# Substitutions in a minibinder against a DUF1289 domain-containing protein

The target is a DUF1289 domain-containing protein from Verrucomicrobiaceae; the sequence may be one domain of it.

Target sequence: MSASNTNWVCFVCRTSRREPKTSKCIPTCHDCGAECYHIGSKVEVPKREAVKEWRELQAECQRRLDAWREGRQLWRVQRQHFLEKEIARMEALPLNKNRTQKIRELQGELARLLEL

Starting minibinder, 72 residues: SRYYEQIMASLFPDNPEFFEKYEDANYVVDFYDKKGFIILGVFAKDKNSAKKLGKIFMELDDDISSFKIEKL

Here is the predicted structure of the unmutated complex.
Amino acid sequence: MSASNTNWVCFVCRTSRREPKTSKCIPTCHDCGAECYHIGSKVEVPKREAVKEWRELQAECQRRLDAWREGRQLWRVQRQHFLEKEIARMEALPLNKNRTQKIRELQGELARLLEL
Amino acid sequence: SRYYEQIMASLFPDNPEFFEKYEDANYVVDFYDKKGFIILGVFAKDKNSAKKLGKIFMELDDDISSFKIEKL
Repeated sequence: MSASNTNWVCFVCRTSRREPKTSKCIPTCHDCGAECYHIGSKVEVPKREAVKEWRELQAECQRRLDAWREGRQLWRVQRQHFLEKEIARMEALPLNKNRTQKIRELQGELARLLEL
Repeated sequence: SRYYEQIMASLFPDNPEFFEKYEDANYVVDFYDKKGFIILGVFAKDKNSAKKLGKIFMELDDDISSFKIEKL
């Protein structure tokens, strides 16, 4: 198997397809049109009739997605907290040009973060 | 993106150092775009894992221009 390809699966049809690791697109199932799920190159794809194995794979994929999302949310919360504390610290300092510019930069970063 | 979300979720299943819960993490890797704005960060257990994550994200996401590793 080429290390440049990776497996995507359809949980509706219990099928798989291989895509280049650099594709940047979520493939859709040829049979039903649903978006596929990435399982990587190391996980063995179950036989179509192995319904229990497919259910376990689906649960594992969902757990991985949930863990990733939780990590992103925690990072976002940590970053927001840092920015808010730093802005408050800068606002407590004597007014000067560097302070005003730094606050503006931090507020911009916070606004961009909240849009993520 | 939804694409990167699926890639990241599936690249780290057997590498606990890549999927650190925030209470177990000792490092964070912050990623910046070419304009120098931070766009995302990931937690890591140790510095070697943080370096590996930085390189992986640089290869997978064209929007990432650089990364910094910070100890928590």

All structures here are computed models, and whether each change helps or hurts binding is likewise a computational prediction that no measurement has confirmed.

## F43L

Scoring F43L suggests much poorer binding to the target than the starting design, which is the first running best. F43 sits on the binder's second strand, where its ring packs against L74, W75 and Q78 on a target helix. With leucine there, the model no longer settles on a reliable placement of the binder, so no new contacts can be read. Leucine is smaller and has no aromatic ring, which probably leaves the W75 surface less well covered. The starting design is kept.

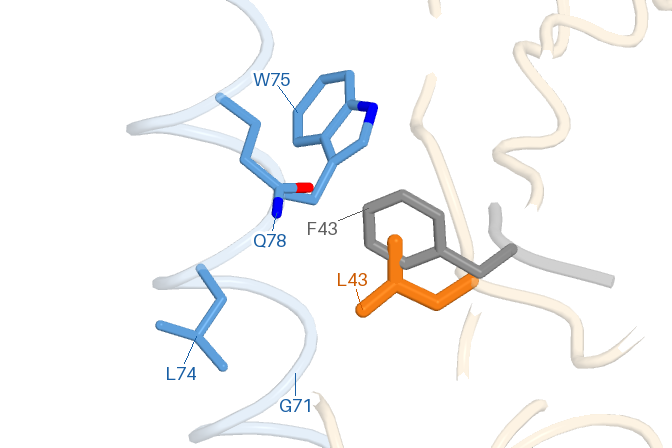
Close-up of F43L, with the old side chain in gray, the new one in orange and the target's G71, L74, W75 and Q78 in blue. Dashes in these pictures mark polar contacts in a single prediction; the discussion ignores those that don't recur across predictions.

## Y22E + F43L + I64A

The Y22E + F43L + I64A variant of the binder loses a large amount of predicted affinity against the running best. In the starting design, Y22 lies in a loop and packs on the target's L74, next to the patch that F43 covers. I64, in a loop near the binder's C-terminus, has no steady contact with the target. The modelled complex is again too uncertain to show what replaces these contacts. F43L alone already gives a similarly large predicted loss, so this variant cannot show whether Y22E or I64A adds to the harm. The starting design stays in place.

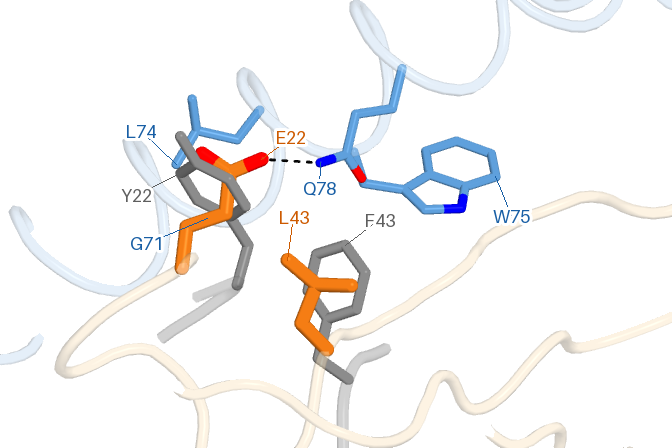
Close-up of F43L and Y22E, with the target's G71, L74, W75 and Q78.

## S10Q + P13Q + F43S

Under S10Q + P13Q + F43S, binding to the target is predicted to be worse, though the drop is smaller than for the two variants above. S10 and P13 are on the binder's first helix. S10 hydrogen-bonds to the target's H38 and packs on H38 and I39; as glutamine it packs on H38 and R64 but loses the hydrogen bond. P13 packs on R64, and Q13 keeps that contact while adding a hydrogen bond to the target's E60. At position 43, serine makes no steady contact at all.

Elsewhere, the binder's Y22 now packs on W75 and its E70 forms a salt bridge with R79, while Q6 and I7 both lose their packing on the target's W8. A likely reason for the decline is that small, polar serine cannot replace the packing of F43, but the three substitutions are not separated. None is carried forward.

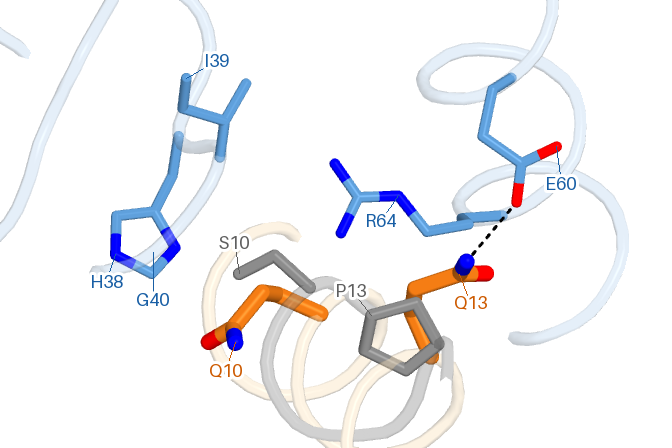
Close-up of S10Q and P13Q, with the target's H38, I39, G40, E60 and R64.

## M8E

Scoring M8E suggests much poorer binding to the target. M8 is on the binder's first helix, and its flexible, nonpolar side chain packs on the target's W68. Glutamate is of comparable length but carries a negative charge, and the model finds no dependable arrangement for the variant. The probable problem is the cost of setting a charged group against a large aromatic surface. The running best remains the starting design.

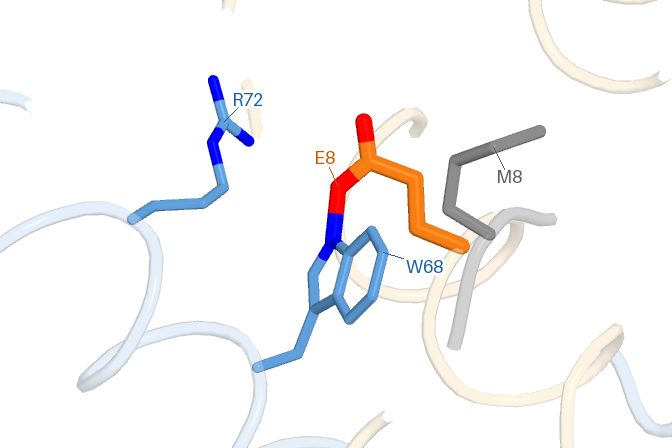
Close-up of M8E, with the target's W68 and R72.

## I38W

The I38W variant of the binder loses predicted affinity, and by a wide margin. I38 is in the loop leading to the binder's second strand, where it packs on the target's W75, R79 and E109. Tryptophan is also hydrophobic, but far larger. No trustworthy pose comes out of the model, so the fate of those three contacts is unknown. The extra bulk may simply not fit in the space that isoleucine fills. The substitution is dropped.

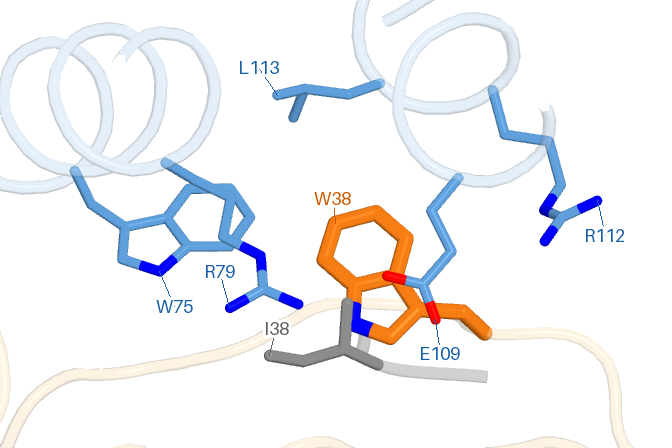
Close-up of I38W, with the target's W75, R79, E109, R112 and L113.

## R2Y

Under R2Y, binding to the target is predicted to be far worse. R2 lies near the start of the binder's first helix and forms a salt bridge with the target's E35. Tyrosine is neutral at this position and cannot form that salt bridge, which is the likeliest source of the loss. The variant's placement on the target is itself uncertain, so any new contacts of Y2 remain unknown. R2 is retained.

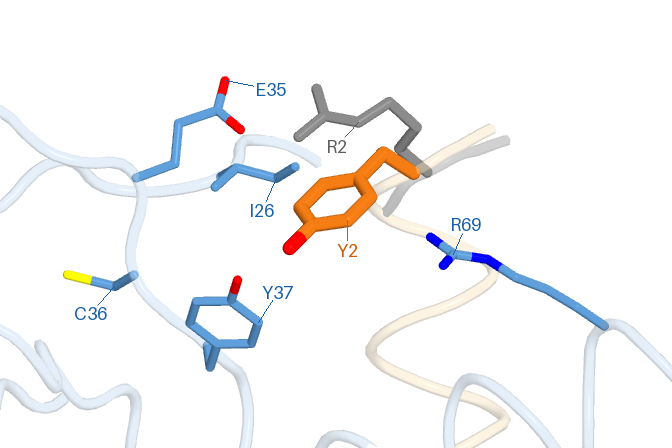
Close-up of R2Y, with the target's I26, E35, C36, Y37 and R69.

## D62E

Scoring D62E suggests essentially unchanged binding to the target. D62 sits in the loop after the binder's second helix and forms a salt bridge with the target's K24. Glutamate keeps the negative charge on a side chain one carbon longer, yet in the model it makes no steady contact. Losing the salt bridge without a predicted penalty suggests that this contact contributes little in the starting design. With no gain, the substitution is not carried forward.

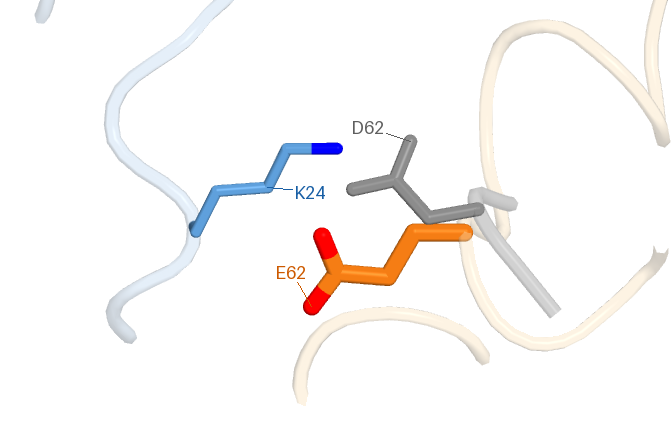
Close-up of D62E, with the target's K24.

## D30N

The D30N variant of the binder gains predicted affinity and becomes the new running best. Residue 30 is on the binder's first strand. Both aspartate and asparagine hydrogen-bond to the target's W75, so the local contact survives. The only listed contact to change is a loss: the binder's Q6 no longer hydrogen-bonds to the backbone of the target's C36.

The contacts therefore do not explain the improvement. One possibility is that asparagine offers the same polar contact without the cost of placing a negative charge beside an aromatic side chain. N30 is carried into every variant that follows.

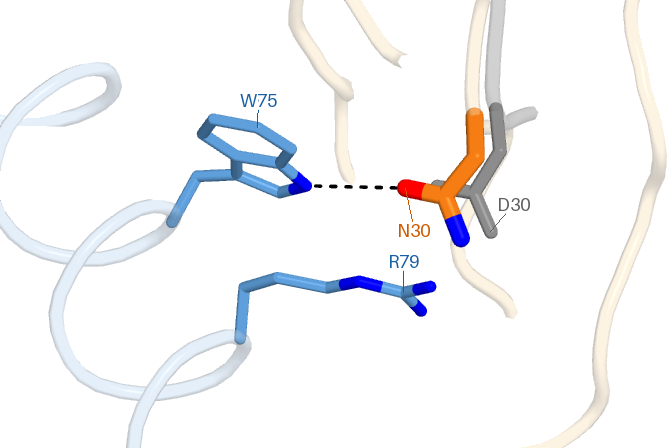
Close-up of D30N, with the target's W75 and R79.

## S10E + Y22R + L40A

Under S10E + Y22R + L40A, binding to the target is predicted to be far worse than in the N30 design. Before the change, S10 hydrogen-bonds to and packs on the target's H38, Y22 packs on L74, and L40, on the binder's second strand, packs on W68. The substitutions bring a negative charge to position 10, a positive one to position 22 and a much smaller side chain to position 40.

The model gives no clear binding arrangement, so the new contacts cannot be described. Introducing charge at two contact positions and trimming a third is a plausible cause, but the damage cannot be assigned to any one of them. The N30 design remains the running best.

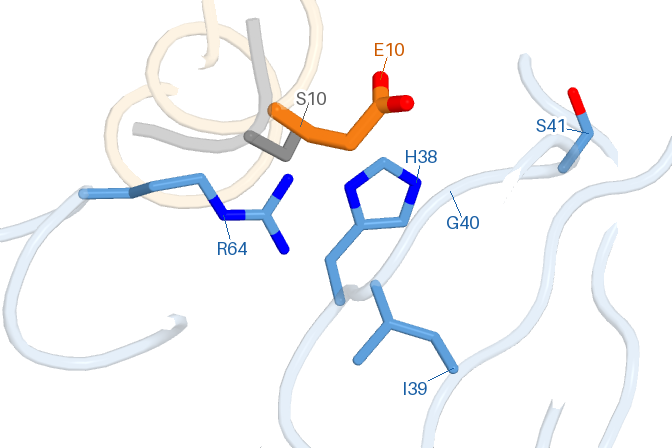
Close-up of S10E, with the target's H38, I39, G40, S41 and R64.

## P13W + Y32E + I38Y

Scoring P13W + Y32E + I38Y suggests about the same binding to the target as the running best. W13 reaches much more of the target than P13 did: proline packs on R64 alone, whereas tryptophan packs on I39, V43, L57, E60, C61 and R64. Y38 keeps the packing on R79 but gives up W75 and E109. Position 32, on the binder's first strand, has no steady target contact with either residue.

Around these sites, the binder's Q6 regains its hydrogen bond to the backbone of C36, and D14 gains one to the backbone of S41. A9 shifts its packing from R64 to W68, and E5 loses L65. The larger contact area at position 13 brings no overall predicted gain, perhaps because losses elsewhere offset it. Tyrosine at position 38 is at least tolerated in this combination, unlike the bulkier tryptophan tested alone. The N30 design is kept.

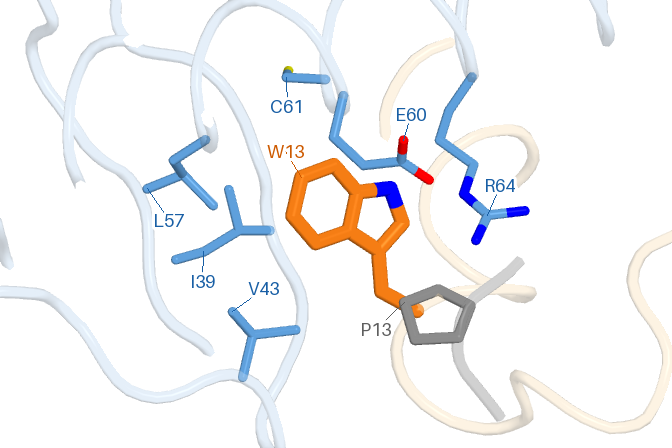
Close-up of P13W, with the target's I39, V43, L57, E60, C61 and R64.

## S10R + Y22E + F43L

The S10R + Y22E + F43L variant of the binder loses a large amount of predicted affinity. It replaces the small polar S10 beside the target's H38 with a long, positively charged side chain, and it removes both aromatic rings, Y22 and F43, that pack on the target's L74. How this variant would sit on the target is unclear from the model. F43L caused a similar predicted loss by itself in the starting design, so it may account for much of this one; the parts played by S10R and Y22E stay unresolved. Nothing is carried forward.

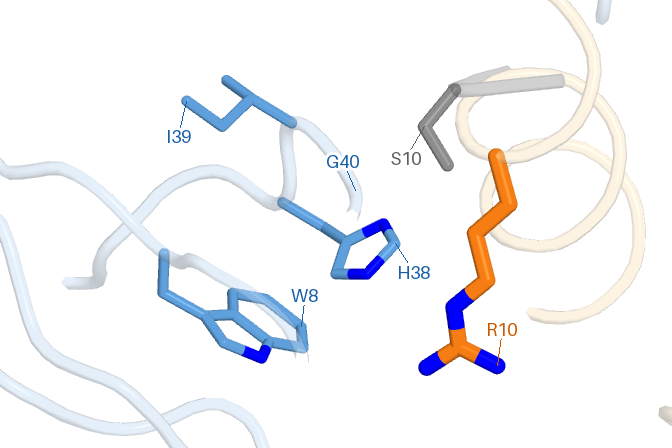
Close-up of S10R, with the variant laid onto the earlier design's pose and the target's W8, H38, I39 and G40.

## L40N

Under L40N, binding to the target is predicted to be about as good as before. L40 packs on the target's W68 from the binder's second strand. Asparagine gives up that hydrophobic contact and instead hydrogen-bonds to R72, on the same target helix. The exchange of one kind of contact for another probably balances out. On its own the substitution is not adopted, and L40 stays in the running best.

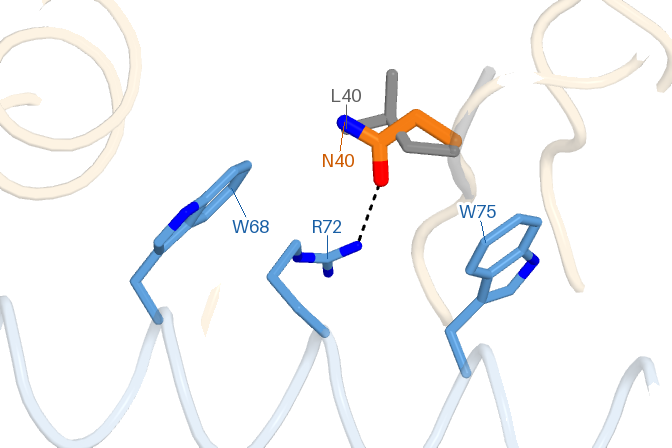
Close-up of L40N, with the target's W68, R72 and W75.

## D14E + E23D + F37N

Scoring D14E + E23D + F37N suggests no real change in binding to the target. D14, on the binder's first helix, packs on the target's K42, and E14 does the same while keeping the negative charge. Position 23, in a loop, has no steady target contact before or after. F37, in the loop before the second strand, packs on the target's R112; N37 still packs there and adds a hydrogen bond. The largely preserved contacts fit the flat prediction. The running best is unchanged.

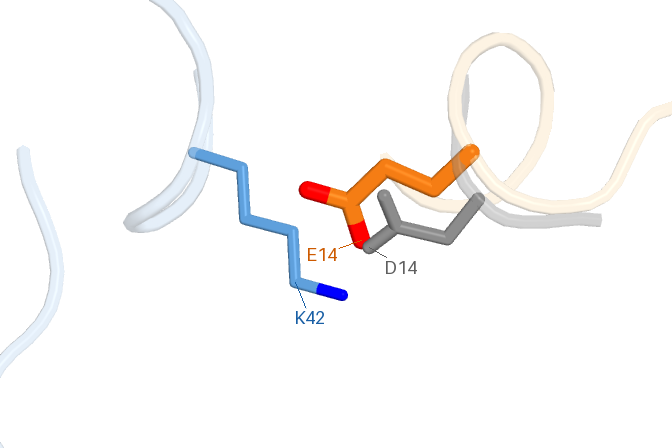
Close-up of D14E, with the target's K42.

## F37N

The F37N variant of the binder keeps its predicted affinity. Tested alone, N37 again packs on the target's R112 and hydrogen-bonds to it, where F37 only packs. The added hydrogen bond may be offset by the loss of the larger aromatic surface. Either residue appears acceptable here, and F37 is retained.

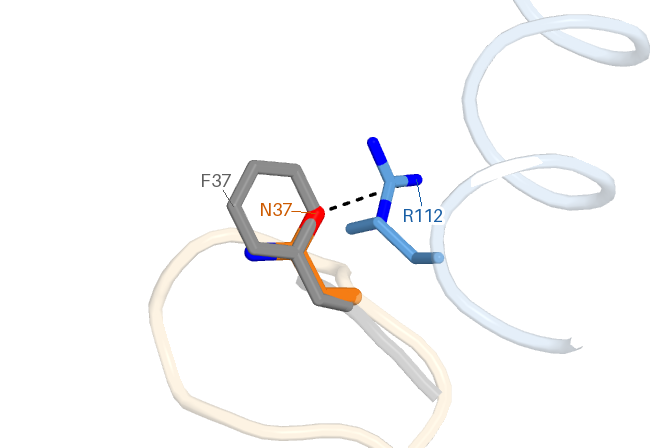
Close-up of F37N, with the target's R112.

## N30A

Under N30A, binding to the target is predicted to be far worse. Alanine has no polar side-chain group, so the hydrogen bond from N30 to the target's W75 disappears and no steady contact replaces it. The effects extend to the second strand: L40 loses its packing on W68, and the backbone of G41 loses its hydrogen bond to R72. The missing polar contact at position 30 is the most direct explanation for the decline. N30 stays.

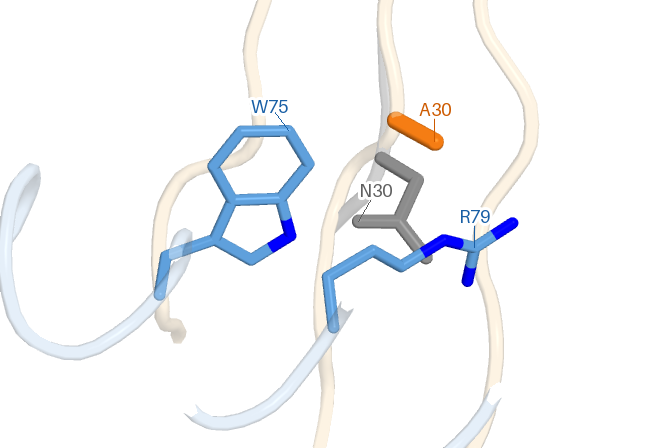
Close-up of N30A, with the target's W75 and R79.

## V42M

Scoring V42M suggests roughly unchanged binding to the target. V42, on the binder's second strand, makes only slight contact with the target's W68, R72 and W75. Methionine is longer and packs more firmly on W68. Nearby, the binder's Y4 also gains packing on W68, while E5 loses its packing on L65. These small gains and losses may cancel. V42 is kept.

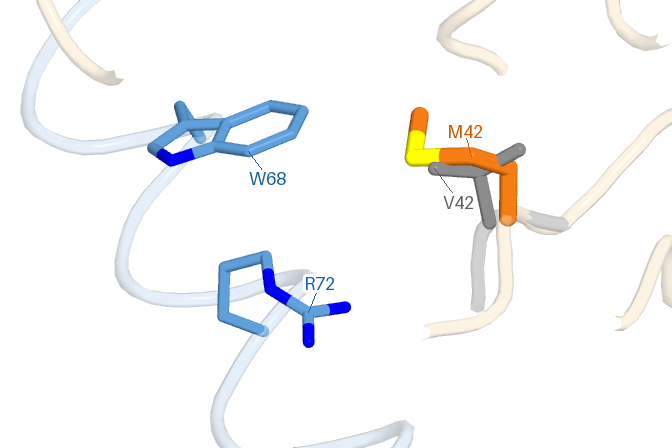
Close-up of V42M, with the target's W68 and R72.

## Y4V + P13A + L40N

The Y4V + P13A + L40N variant of the binder gains predicted affinity and becomes the new running best. Y4, on the first helix, only grazes the target's K24 in the previous design, and V4 makes no steady contact. A13 still packs on R64, as P13 did. N40 trades packing on W68 for a hydrogen bond to R72, just as it does alone.

Elsewhere, the backbone of the binder's E59 gains a hydrogen bond to K24, while F12 loses its packing on R64. L40N alone was predicted to be neutral, so the gain seems to depend on Y4V, P13A or the combination; which one is not resolved, and the contacts offer no clear reason. All three substitutions are carried forward together with N30.

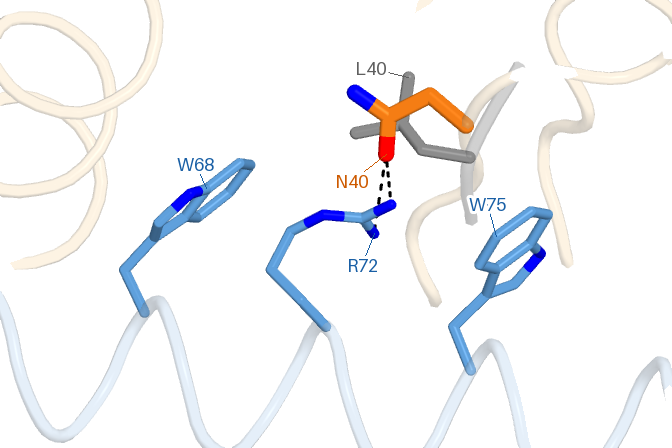
Close-up of L40N, with the target's W68, R72 and W75.

## F12W + D14V + V28I

Under F12W + D14V + V28I, binding to the target is predicted to be worse. F12, on the first helix, packs on the target's W68; W12 packs on A67 instead. V14 still packs on K42 but lacks the negative charge of D14. On the binder's first strand, I28 packs on W75, which V28 barely reached.

The added contact at position 28 evidently does not rescue the variant. Losing a negative charge beside the positively charged K42 is one possible cause, though the shift at position 12 could matter as much. All three substitutions are set aside.

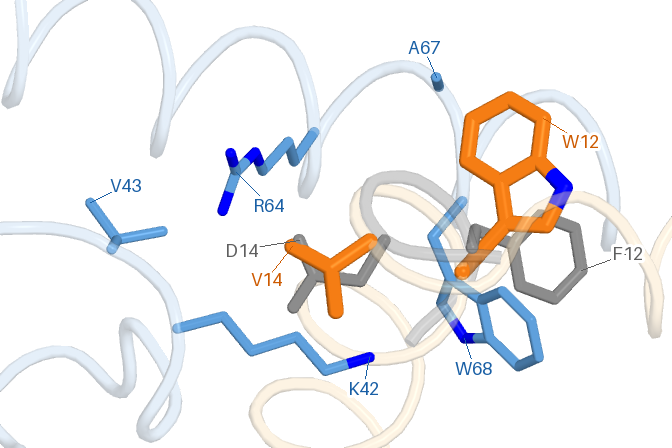
Close-up of D14V and F12W, with the target's K42, V43, R64, A67 and W68.

## V42M in the V4, A13, N30, N40 design

Scoring V42M suggests about the same binding to the target in this newer design as well. Both V42 and M42 pack on the target's W68, so the hydrophobic contact is preserved. That similarity probably explains the flat result, which matches the earlier test of the same substitution. V42 remains.

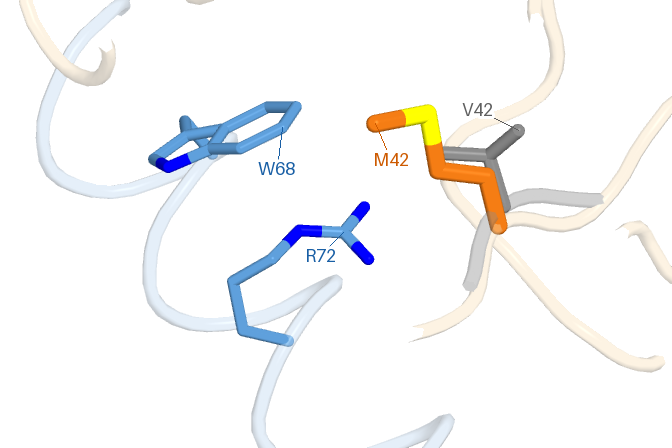
Close-up of V42M, with the target's W68 and R72.

## The best design

The overall best is the design carrying Y4V, P13A, D30N and L40N, which is predicted to bind far better than the starting design.

Final binder sequence: SRYVEQIMASLFADNPEFFEKYEDANYVVNFYDKKGFIINGVFAKDKNSAKKLGKIFMELDDDISSFKIEKL

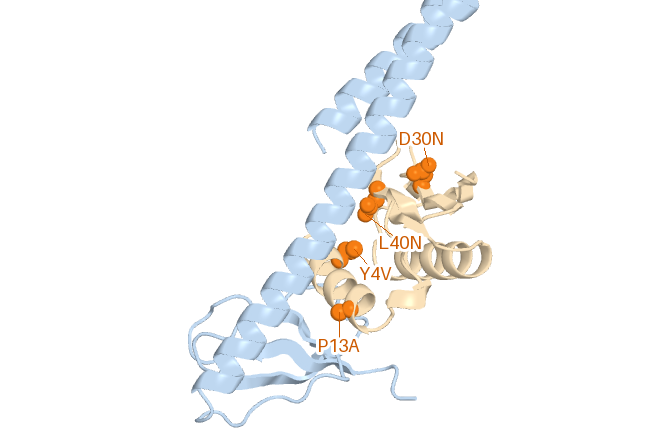
The whole final complex, with the target in pale blue, the binder in pale orange and the side chains that differ from the start as orange spheres.

## What this target wants from a binder

The predictions favor a binder that covers the aromatic and nonpolar surface of the target's W68, L74 and W75 while placing polar groups precisely around it. At position 43 they favor phenylalanine: leucine alone brings a large predicted loss, and serine appears in a variant that also declines. Position 8 calls for an uncharged, nonpolar side chain against W68, since glutamate is strongly disfavored. Position 38 suits isoleucine; tyrosine is tolerated in one combination, but tryptophan alone is not.

Position 30 needs a polar side chain that can hydrogen-bond to W75. Asparagine is preferred over aspartate, and alanine is best avoided. Position 2 favors arginine, whose positive charge pairs with E35; tyrosine loses that pairing. At position 10, small, polar serine suits H38, but glutamine, glutamate and arginine were tried only alongside other changes, so the case against them is weaker.

Other sites are more forgiving. Leucine and asparagine at position 40, valine and methionine at 42, phenylalanine and asparagine at 37, and aspartate and glutamate at 62 are each predicted to be nearly interchangeable. Valine at position 4 and alanine at 13 belong to the best design, although their separate effects are unknown. Keeping phenylalanine at 12 and an acidic residue at 14 is the cautious choice, because their replacements were tested together in a weaker variant.

More contact is not reliably better: tryptophan at position 13 touches much more of the target without a predicted gain. The predictions favor keeping the aromatic packing and the key polar contacts, and avoiding charge against W68 or excess bulk near W75.